Shaping a nanobody against a methionine--tRNA ligase

The target is a methionine--tRNA ligase from the Patescibacteria group, an enzyme that attaches methionine to its tRNA. The sequence used here may be just one domain of the protein.

Target sequence: MTIKQKPNVSYDDFLKLDLRVGTIVSADDLENSNKLIKMIVDDGGDKRQIIAGIKKQYKVEDLVGKQVVFIANLEPREIAGLVSNGMILASHTGDDLPVVLIPERAVPDGSQIS

The binder is a nanobody, and its starting sequence is: QVKLEESGGGLVQAGGSLRLSCAASERPPGLHAMAWFRQAPGAEREFVAVILWTNDYTYYADSVKGRFTISRDNAKVTVYLQMNNLKREDTAVYFCAVTTRTGGIRRASRYSYWGQGTQVTVSS

This is the structural model for those sequences.
Amino acid sequence: MTIKQKPNVSYDDFLKLDLRVGTIVSADDLENSNKLIKMIVDDGGDKRQIIAGIKKQYKVEDLVGKQVVFIANLEPREIAGLVSNGMILASHTGDDLPVVLIPERAVPDGSQIS
Amino acid sequence: QVKLEESGGGLVQAGGSLRLSCAASERPPGLHAMAWFRQAPGAEREFVAVILWTNDYTYYADSVKGRFTISRDNAKVTVYLQMNNLKREDTAVYFCAVTTRTGGIRRASRYSYWGQGTQVTVSS
Repeated sequence: MTIKQKPNVSYDDFLKLDLRVGTIVSADDLENSNKLIKMIVDDGGDKRQIIAGIKKQYKVEDLVGKQVVFIANLEPREIAGLVSNGMILASHTGDDLPVVLIPERAVPDGSQIS
Repeated sequence: QVKLEESGGGLVQAGGSLRLSCAASERPPGLHAMAWFRQAPGAEREFVAVILWTNDYTYYADSVKGRFTISRDNAKVTVYLQMNNLKREDTAVYFCAVTTRTGGIRRASRYSYWGQGTQVTVSS
């Protein structure tokens, strides 16, 4: 099966994305949700709330201390009555069982992605 | 290879204090966290405290919150555990551990380098 490629983007368009490494410094299950986890991500300059549908794949205990790749300049979204600022990047294949992207080894929080 | 050397253990009366130290022989590439675990006789090794090297966040087992404080000296690649108001149930061998992996920081299986341990004995 051939995966269809999206149209090309310019390098300048790519540069508009603020992709960084941050550490999940706290994580909480959302009561009454079987999908959502509320996280605080610290990128060395800011702490921000990010909400993601990864509960089927991750326990909150295993998320704390994890470094992740996230987009910092996504417009805020309301999810389950809470504000989510940015989005953690994850793989999405087949079963809709996302796996988060992490740096191969620990790097400084706030490290830029290119 | 990273070698970890713990010190500061000993015999102390209940209510007393001890300060443990653990020095790494070198900084491993991608050092993420240094942690303390403990093991009482006949029990499994349990998590005590961890400090993240990248951002200095600290996390504690519920049983030690408010009594123990983990800290570090980055230049010396050394972690400390200040243990106050010690109780008999704190008696254990205390192990220092290091990981370069992120996440699961309370799980012993995530840690690649371990010290040989230092005995802490709390008497009444």

The site on the target combines strand residues (Thr23 to Val25, Asp42, Lys47 and Gly65 to Gln67), helical Glu61 and Asp62, and loop residues including Lys59, Val64, Ala106 and Asp109. The nanobody meets it with all three of its binding loops, CDR1, CDR2 and CDR3. Numbering runs sequentially along each chain and follows no antibody scheme.

Every structure and binding effect described here is computed, and none is measured. A script picks the mutations, and each variant is built on and compared with the best design so far, which we call the working design.

The binder carrying G30D/L52T is predicted to bind far less well than the starting design. The nanobody's Gly30, in CDR1, only grazes target Arg105 and Ala106, while its Leu52, in CDR2, lies at the edge of contact with target Thr23 and Gly65. The variant has no reliable pose, and such faint contacts do not explain why. Either mutation might disturb the shape of its loop.

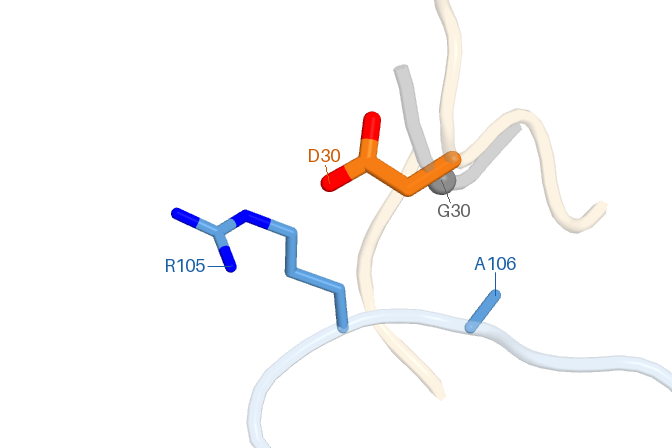
G30D near target Arg105 and Ala106, with the old side chain in gray, the new one in orange and target residues in blue. These views use one predicted model apiece and draw its polar contacts as dashes; the description keeps to bonds found in a majority of the models.

The G103Y/G104K variant's predicted engagement with the target fades sharply. Both glycines belong to CDR3. Gly103 skims target Asp62 and the stretch from Val64 to Lys66, and Gly104 forms a backbone-to-backbone hydrogen bond with target Asp62. With tyrosine and lysine in their place, no convincing complex emerges. Glycine lets a backbone turn tightly and approach a surface closely, so the larger residues may simply not fit.

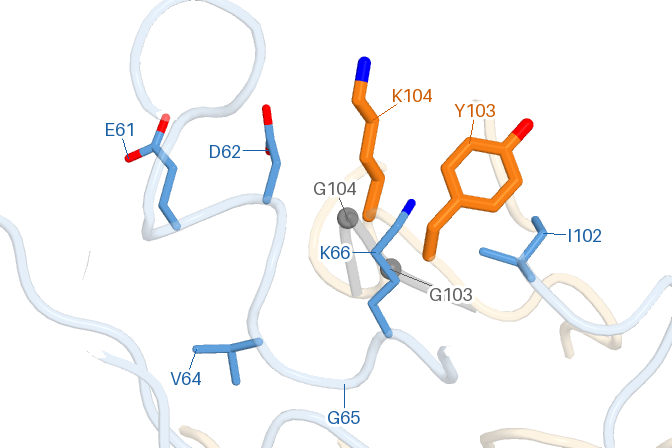
G103Y/G104K beside target Glu61, Asp62, Val64, Gly65, Lys66 and Ile102.

For Y57N, the computed verdict on binding is strongly unfavorable. Tyr57, in CDR2, rests against target Val25 and hydrogen bonds to target Asp42 and Lys47. Asparagine can form hydrogen bonds too, but it is much shorter and has no ring, and the variant fails to settle into a clear pose. This single mutation suggests that the position needs reach and packing surface as well as polarity.

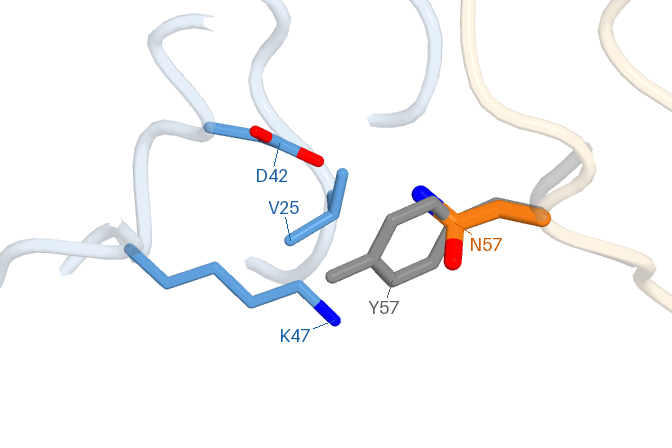
Y57N with target Val25, Asp42 and Lys47.

Y59L/R107I appears highly detrimental to predicted binding. Tyr59, in CDR2, hydrogen bonds to the backbone of target Val25 and packs against Val64. The nanobody's Arg107, in CDR3, forms a salt bridge with target Asp62, although it also sits near the like charge of Lys59. Leucine and isoleucine side chains can supply neither the hydrogen bond nor the salt bridge, and no dependable pose remains. Either loss could be responsible.

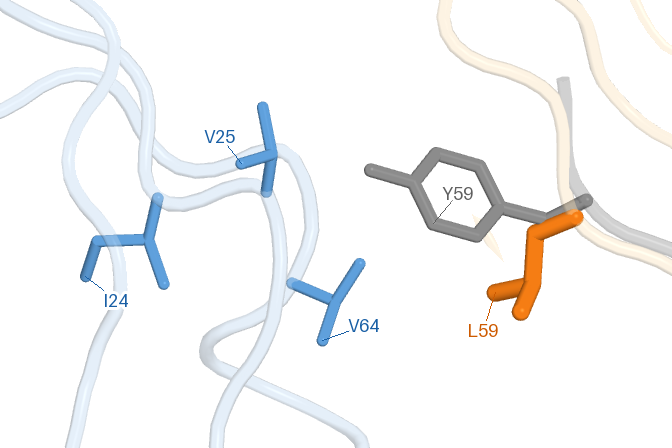
Y59L with target Ile24, Val25 and Val64.

With H32F, the binder is predicted to outperform the working design. His32, in CDR1, hydrogen bonds to the backbone of target Gly65 and packs against Ala106. Phenylalanine gives up that bond and lies against Gly65, Gln67 and Ala106 together. Elsewhere, the nanobody's Gly103 gains a backbone hydrogen bond with target Gly65, and Tyr57 gains packing against target Asp42.

A nonpolar ring seems to suit this patch of small residues, and Gly65 still has a hydrogen bonding partner, now in CDR3. H32F is carried forward into the working design.

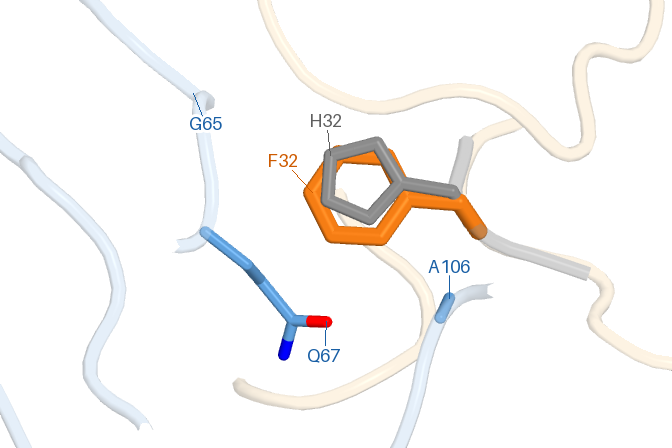
H32F with target Gly65, Gln67 and Ala106.

Modelled binding drops steeply with Y57D/G104S, and the variant has no trustworthy pose. Aspartate removes the Tyr57 ring from target Val25 and Asp42. Its negative charge might suit target Lys47, but could also repel Asp42. Serine, meanwhile, restricts the backbone where Gly104 bonds to target Asp62. Since shortening residue 57 is already damaging alone, this result says little about the serine.

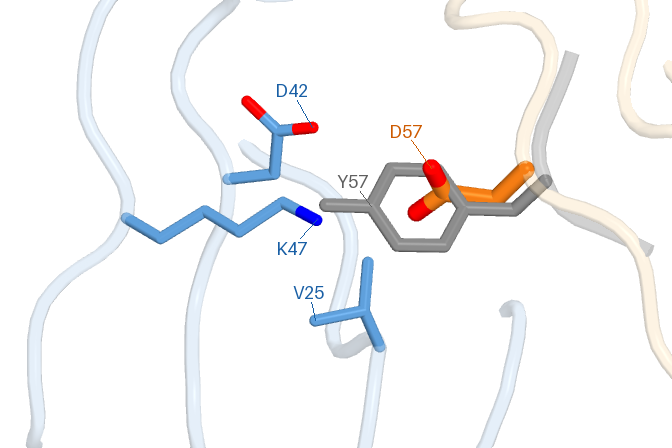
Y57D with target Val25, Asp42 and Lys47.

Looking at Y59N/I105A, the prediction is heavily unfavorable. Tyr59 and the CDR3 residue Ile105 both pack against target Val64, with Tyr59 also bonding to the Val25 backbone and Ile105 covering Gly65. Both replacements are smaller, and the model cannot place the variant with confidence. The pair probably strips away too much of the nonpolar surface around Val64.

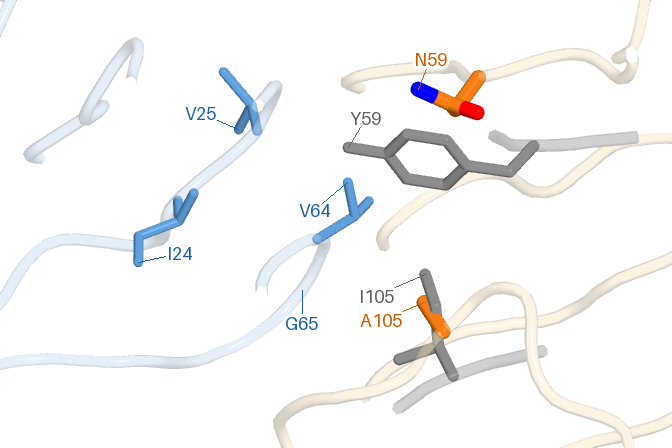
Y59N/I105A with target Ile24, Val25, Val64 and Gly65.

P29F/T100D appears detrimental to predicted binding. Pro29, in CDR1, has no consistent contact with the target, whereas phenylalanine there packs against target Arg105. Position 100, in CDR3, only brushes target Ala106 as either threonine or aspartate. The variant thus adds a contact and still does worse. Losing proline's rigidity or introducing a charge could be the cost, but the contacts do not tell us.

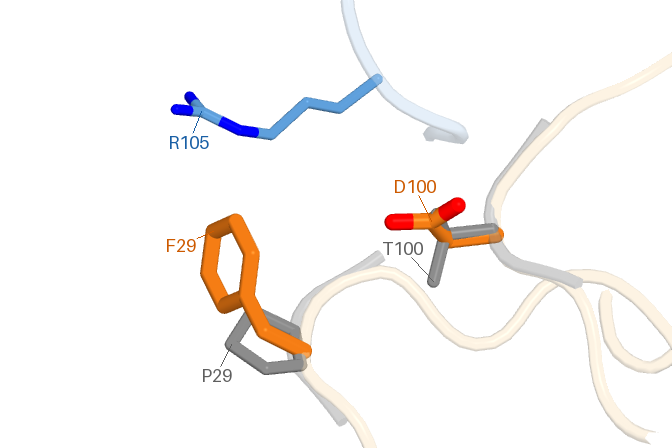
P29F/T100D near target Arg105.

The binder carrying Y57H is expected to underperform the working design. Histidine keeps the packing against target Val25 and the hydrogen bond to Asp42. It no longer packs against Asp42, and it trades the hydrogen bond to Lys47 for simple packing. Unlike asparagine, it preserves a pose, which suggests that a polar ring can do part of tyrosine's job. The smaller ring seems unable to bond to both charged neighbors at once.

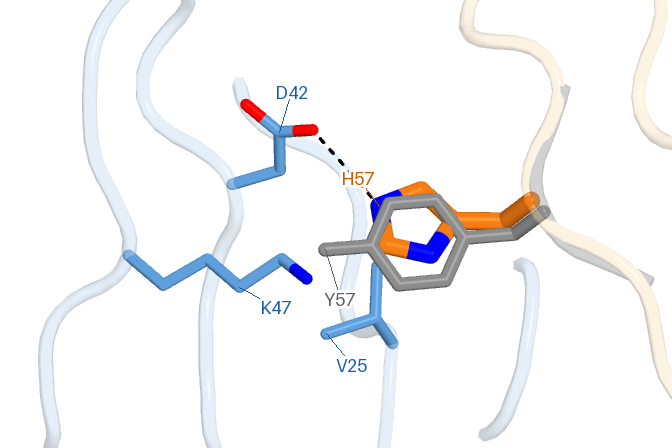
Y57H with target Val25, Asp42 and Lys47.

The Y57H/R107K variant's engagement with the target likely fades. His57 behaves as it does alone, again missing the hydrogen bond to target Lys47. The nanobody's Lys107 retains the salt bridge to target Asp62, packs against Glu61 and avoids arginine's close approach to Lys59. That looks like reasonable chemistry for this acidic spot, but it is not enough to make up for the histidine.

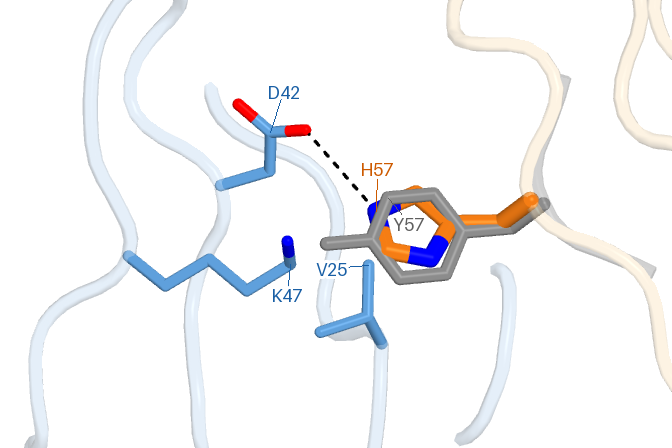
The Y57H mutation of this variant, with target Val25, Asp42 and Lys47.

For G30N/Y57R, the computed verdict is very unfavorable. Asn30 packs against target Arg105, where glycine only grazes Ala106. Arg57 still touches target Val25 and forms a salt bridge with Asp42, but it puts a positive charge beside Lys47, in place of tyrosine's hydrogen bond. With opposite charges so close on the target, a charged side chain probably attracts one only by confronting the other. The loss of Gly30 may also contribute.

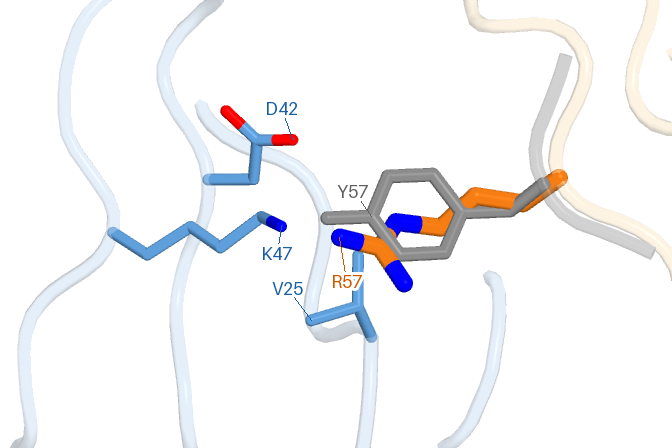
Y57R with target Val25, Asp42 and Lys47.

F32M/N55Y appears severely detrimental to predicted binding. Methionine replaces the flat ring lying on target Gly65, Gln67 and Ala106 with a flexible chain. Tyrosine replaces the compact Asn55 of CDR2, which hydrogen bonds to target Asp109. No reliable pose results. Poorer packing at 32 and crowding at 55 are both plausible causes, and this variant cannot separate them.

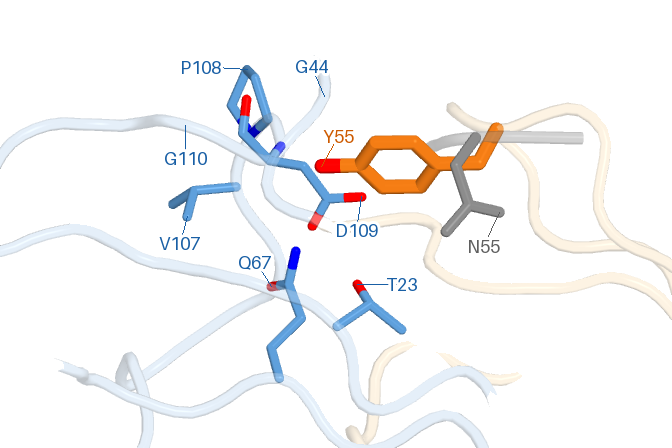
N55Y, with the variant laid onto the earlier design's pose, near target Thr23, Gln67, Val107, Pro108 and Asp109.

With Y57T/Y59R, the binder is predicted to fall far behind the working design, and it has no clear pose. Both CDR2 tyrosines around target Val25 go at once. Threonine is probably too short to span target Asp42 and Lys47, as asparagine seems to be. Arginine at 59 brings a flexible, charged chain to the spot where a ring packs against target Val64 and bonds to the Val25 backbone.

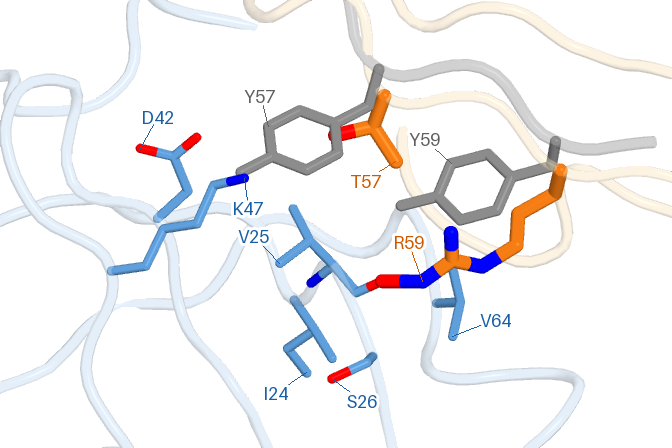
Y57T/Y59R with target Ile24, Val25, Ser26, Asp42, Lys47 and Val64.

The T100S/T102S variant's engagement with the target likely strengthens. Each of these CDR3 mutations removes a methyl group and keeps a hydroxyl. Ser100 only brushes target Ala106, as threonine does. Ser102 preserves the packing against target Lys66 and Gln67 and the hydrogen bond to the Gln67 backbone.

The unchanged contacts do not explain the gain. The slimmer side chains may let the loop settle more comfortably, though neither can take the credit alone. Both mutations join H32F in the working design.

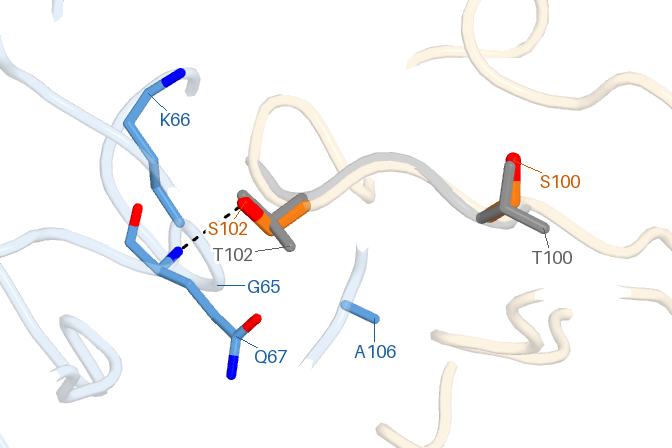
T100S/T102S with target Gly65, Lys66, Gln67 and Ala106.

Looking at G30N/Y57R on this updated working design, the predicted verdict is again strongly unfavorable. Asn30 once more packs against target Arg105. Arg57 touches target Val25 and sits near the like charge of Lys47, this time without a salt bridge to Asp42. The outcome is poor with or without that bridge, which fits the idea that it is no substitute for tyrosine's ring and neutral hydroxyl.

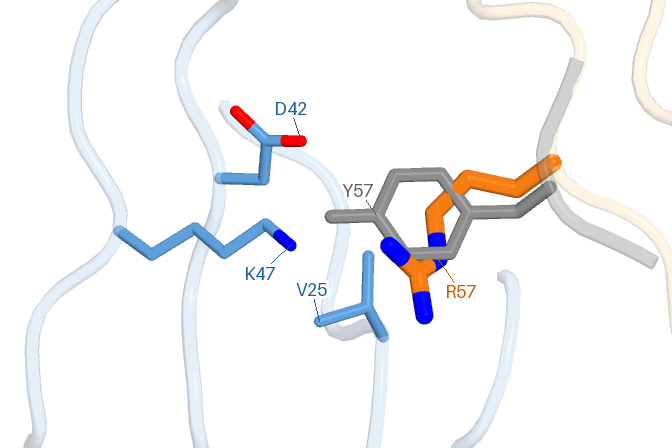
Y57R in the updated working design, with target Val25, Asp42 and Lys47.

N55M/Y59N appears deeply detrimental to modelled binding. Methionine cannot reproduce the hydrogen bond from Asn55 to target Asp109. Asparagine at 59 removes a ring that now packs against both target Val25 and Val64, and is probably too short to reach the Val25 backbone. As with the other variants that change either position, no convincing pose is found.

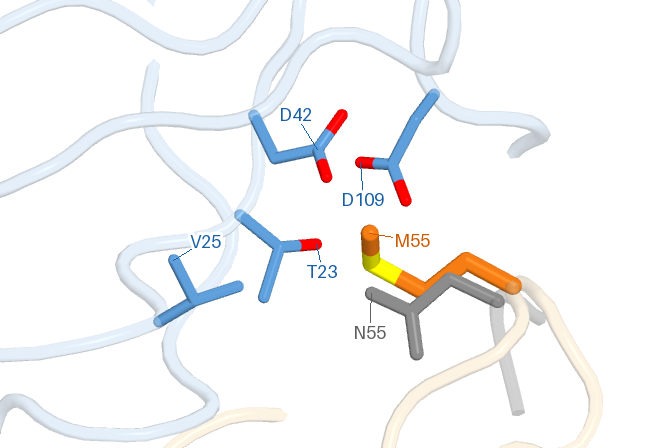
N55M with target Thr23, Val25, Asp42 and Asp109.

The best design overall carries H32F/T100S/T102S. It is predicted to bind far better than the starting nanobody, with moderate confidence in the modelled interface.

Final sequence: QVKLEESGGGLVQAGGSLRLSCAASERPPGLFAMAWFRQAPGAEREFVAVILWTNDYTYYADSVKGRFTISRDNAKVTVYLQMNNLKREDTAVYFCAVTSRSGGIRRASRYSYWGQGTQVTVSS

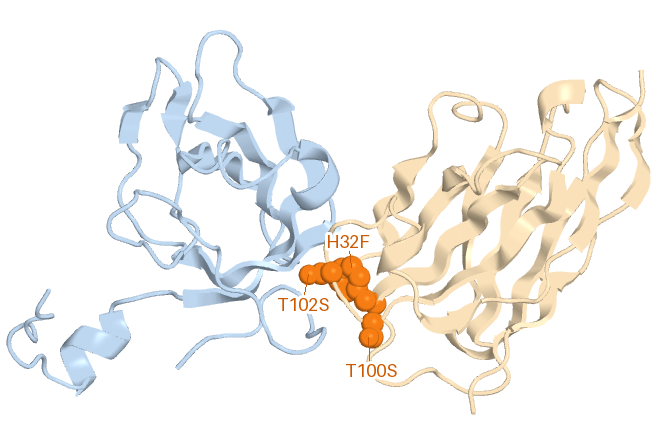
The whole final complex, with the target in pale blue, the binder in pale orange and the side chains that differ from the start as orange spheres.

So what does this target want from a binder? The clearest evidence concerns two aromatic positions. At binder position 57, the predictions favor tyrosine, which packs against target Val25 while hydrogen bonding to Asp42 and Lys47. At 32, they favor phenylalanine over histidine, lying across target Gly65, Gln67 and Ala106.

The remaining preferences come from mutations made in pairs, so they are less certain. In CDR2, the predictions favor keeping Tyr59 against target Val25 and Val64, and Asn55 bonded to target Asp109. In CDR3, they favor small serines at 100 and 102, with Ser102 bonding to the target's Gln67 backbone, and glycines at 103 and 104, whose backbones pair with target Gly65 and Asp62. They also favor nonpolar bulk at binder position 105, over target Val64, and a positive charge at 107, where arginine forms salt bridges with target Glu61 and Asp62 in the final design.

The predictions argue against short or charged replacements for either tyrosine, larger residues in the CDR3 glycine pair, and the loss of the polar side chains at 55 and 107. Reaching from CDR1 to target Arg105 brings no predicted gain in the variants that do so. What fares best is a set of aromatic rings seated on small nonpolar patches, next to a slim CDR3 that lies close along the target's backbone.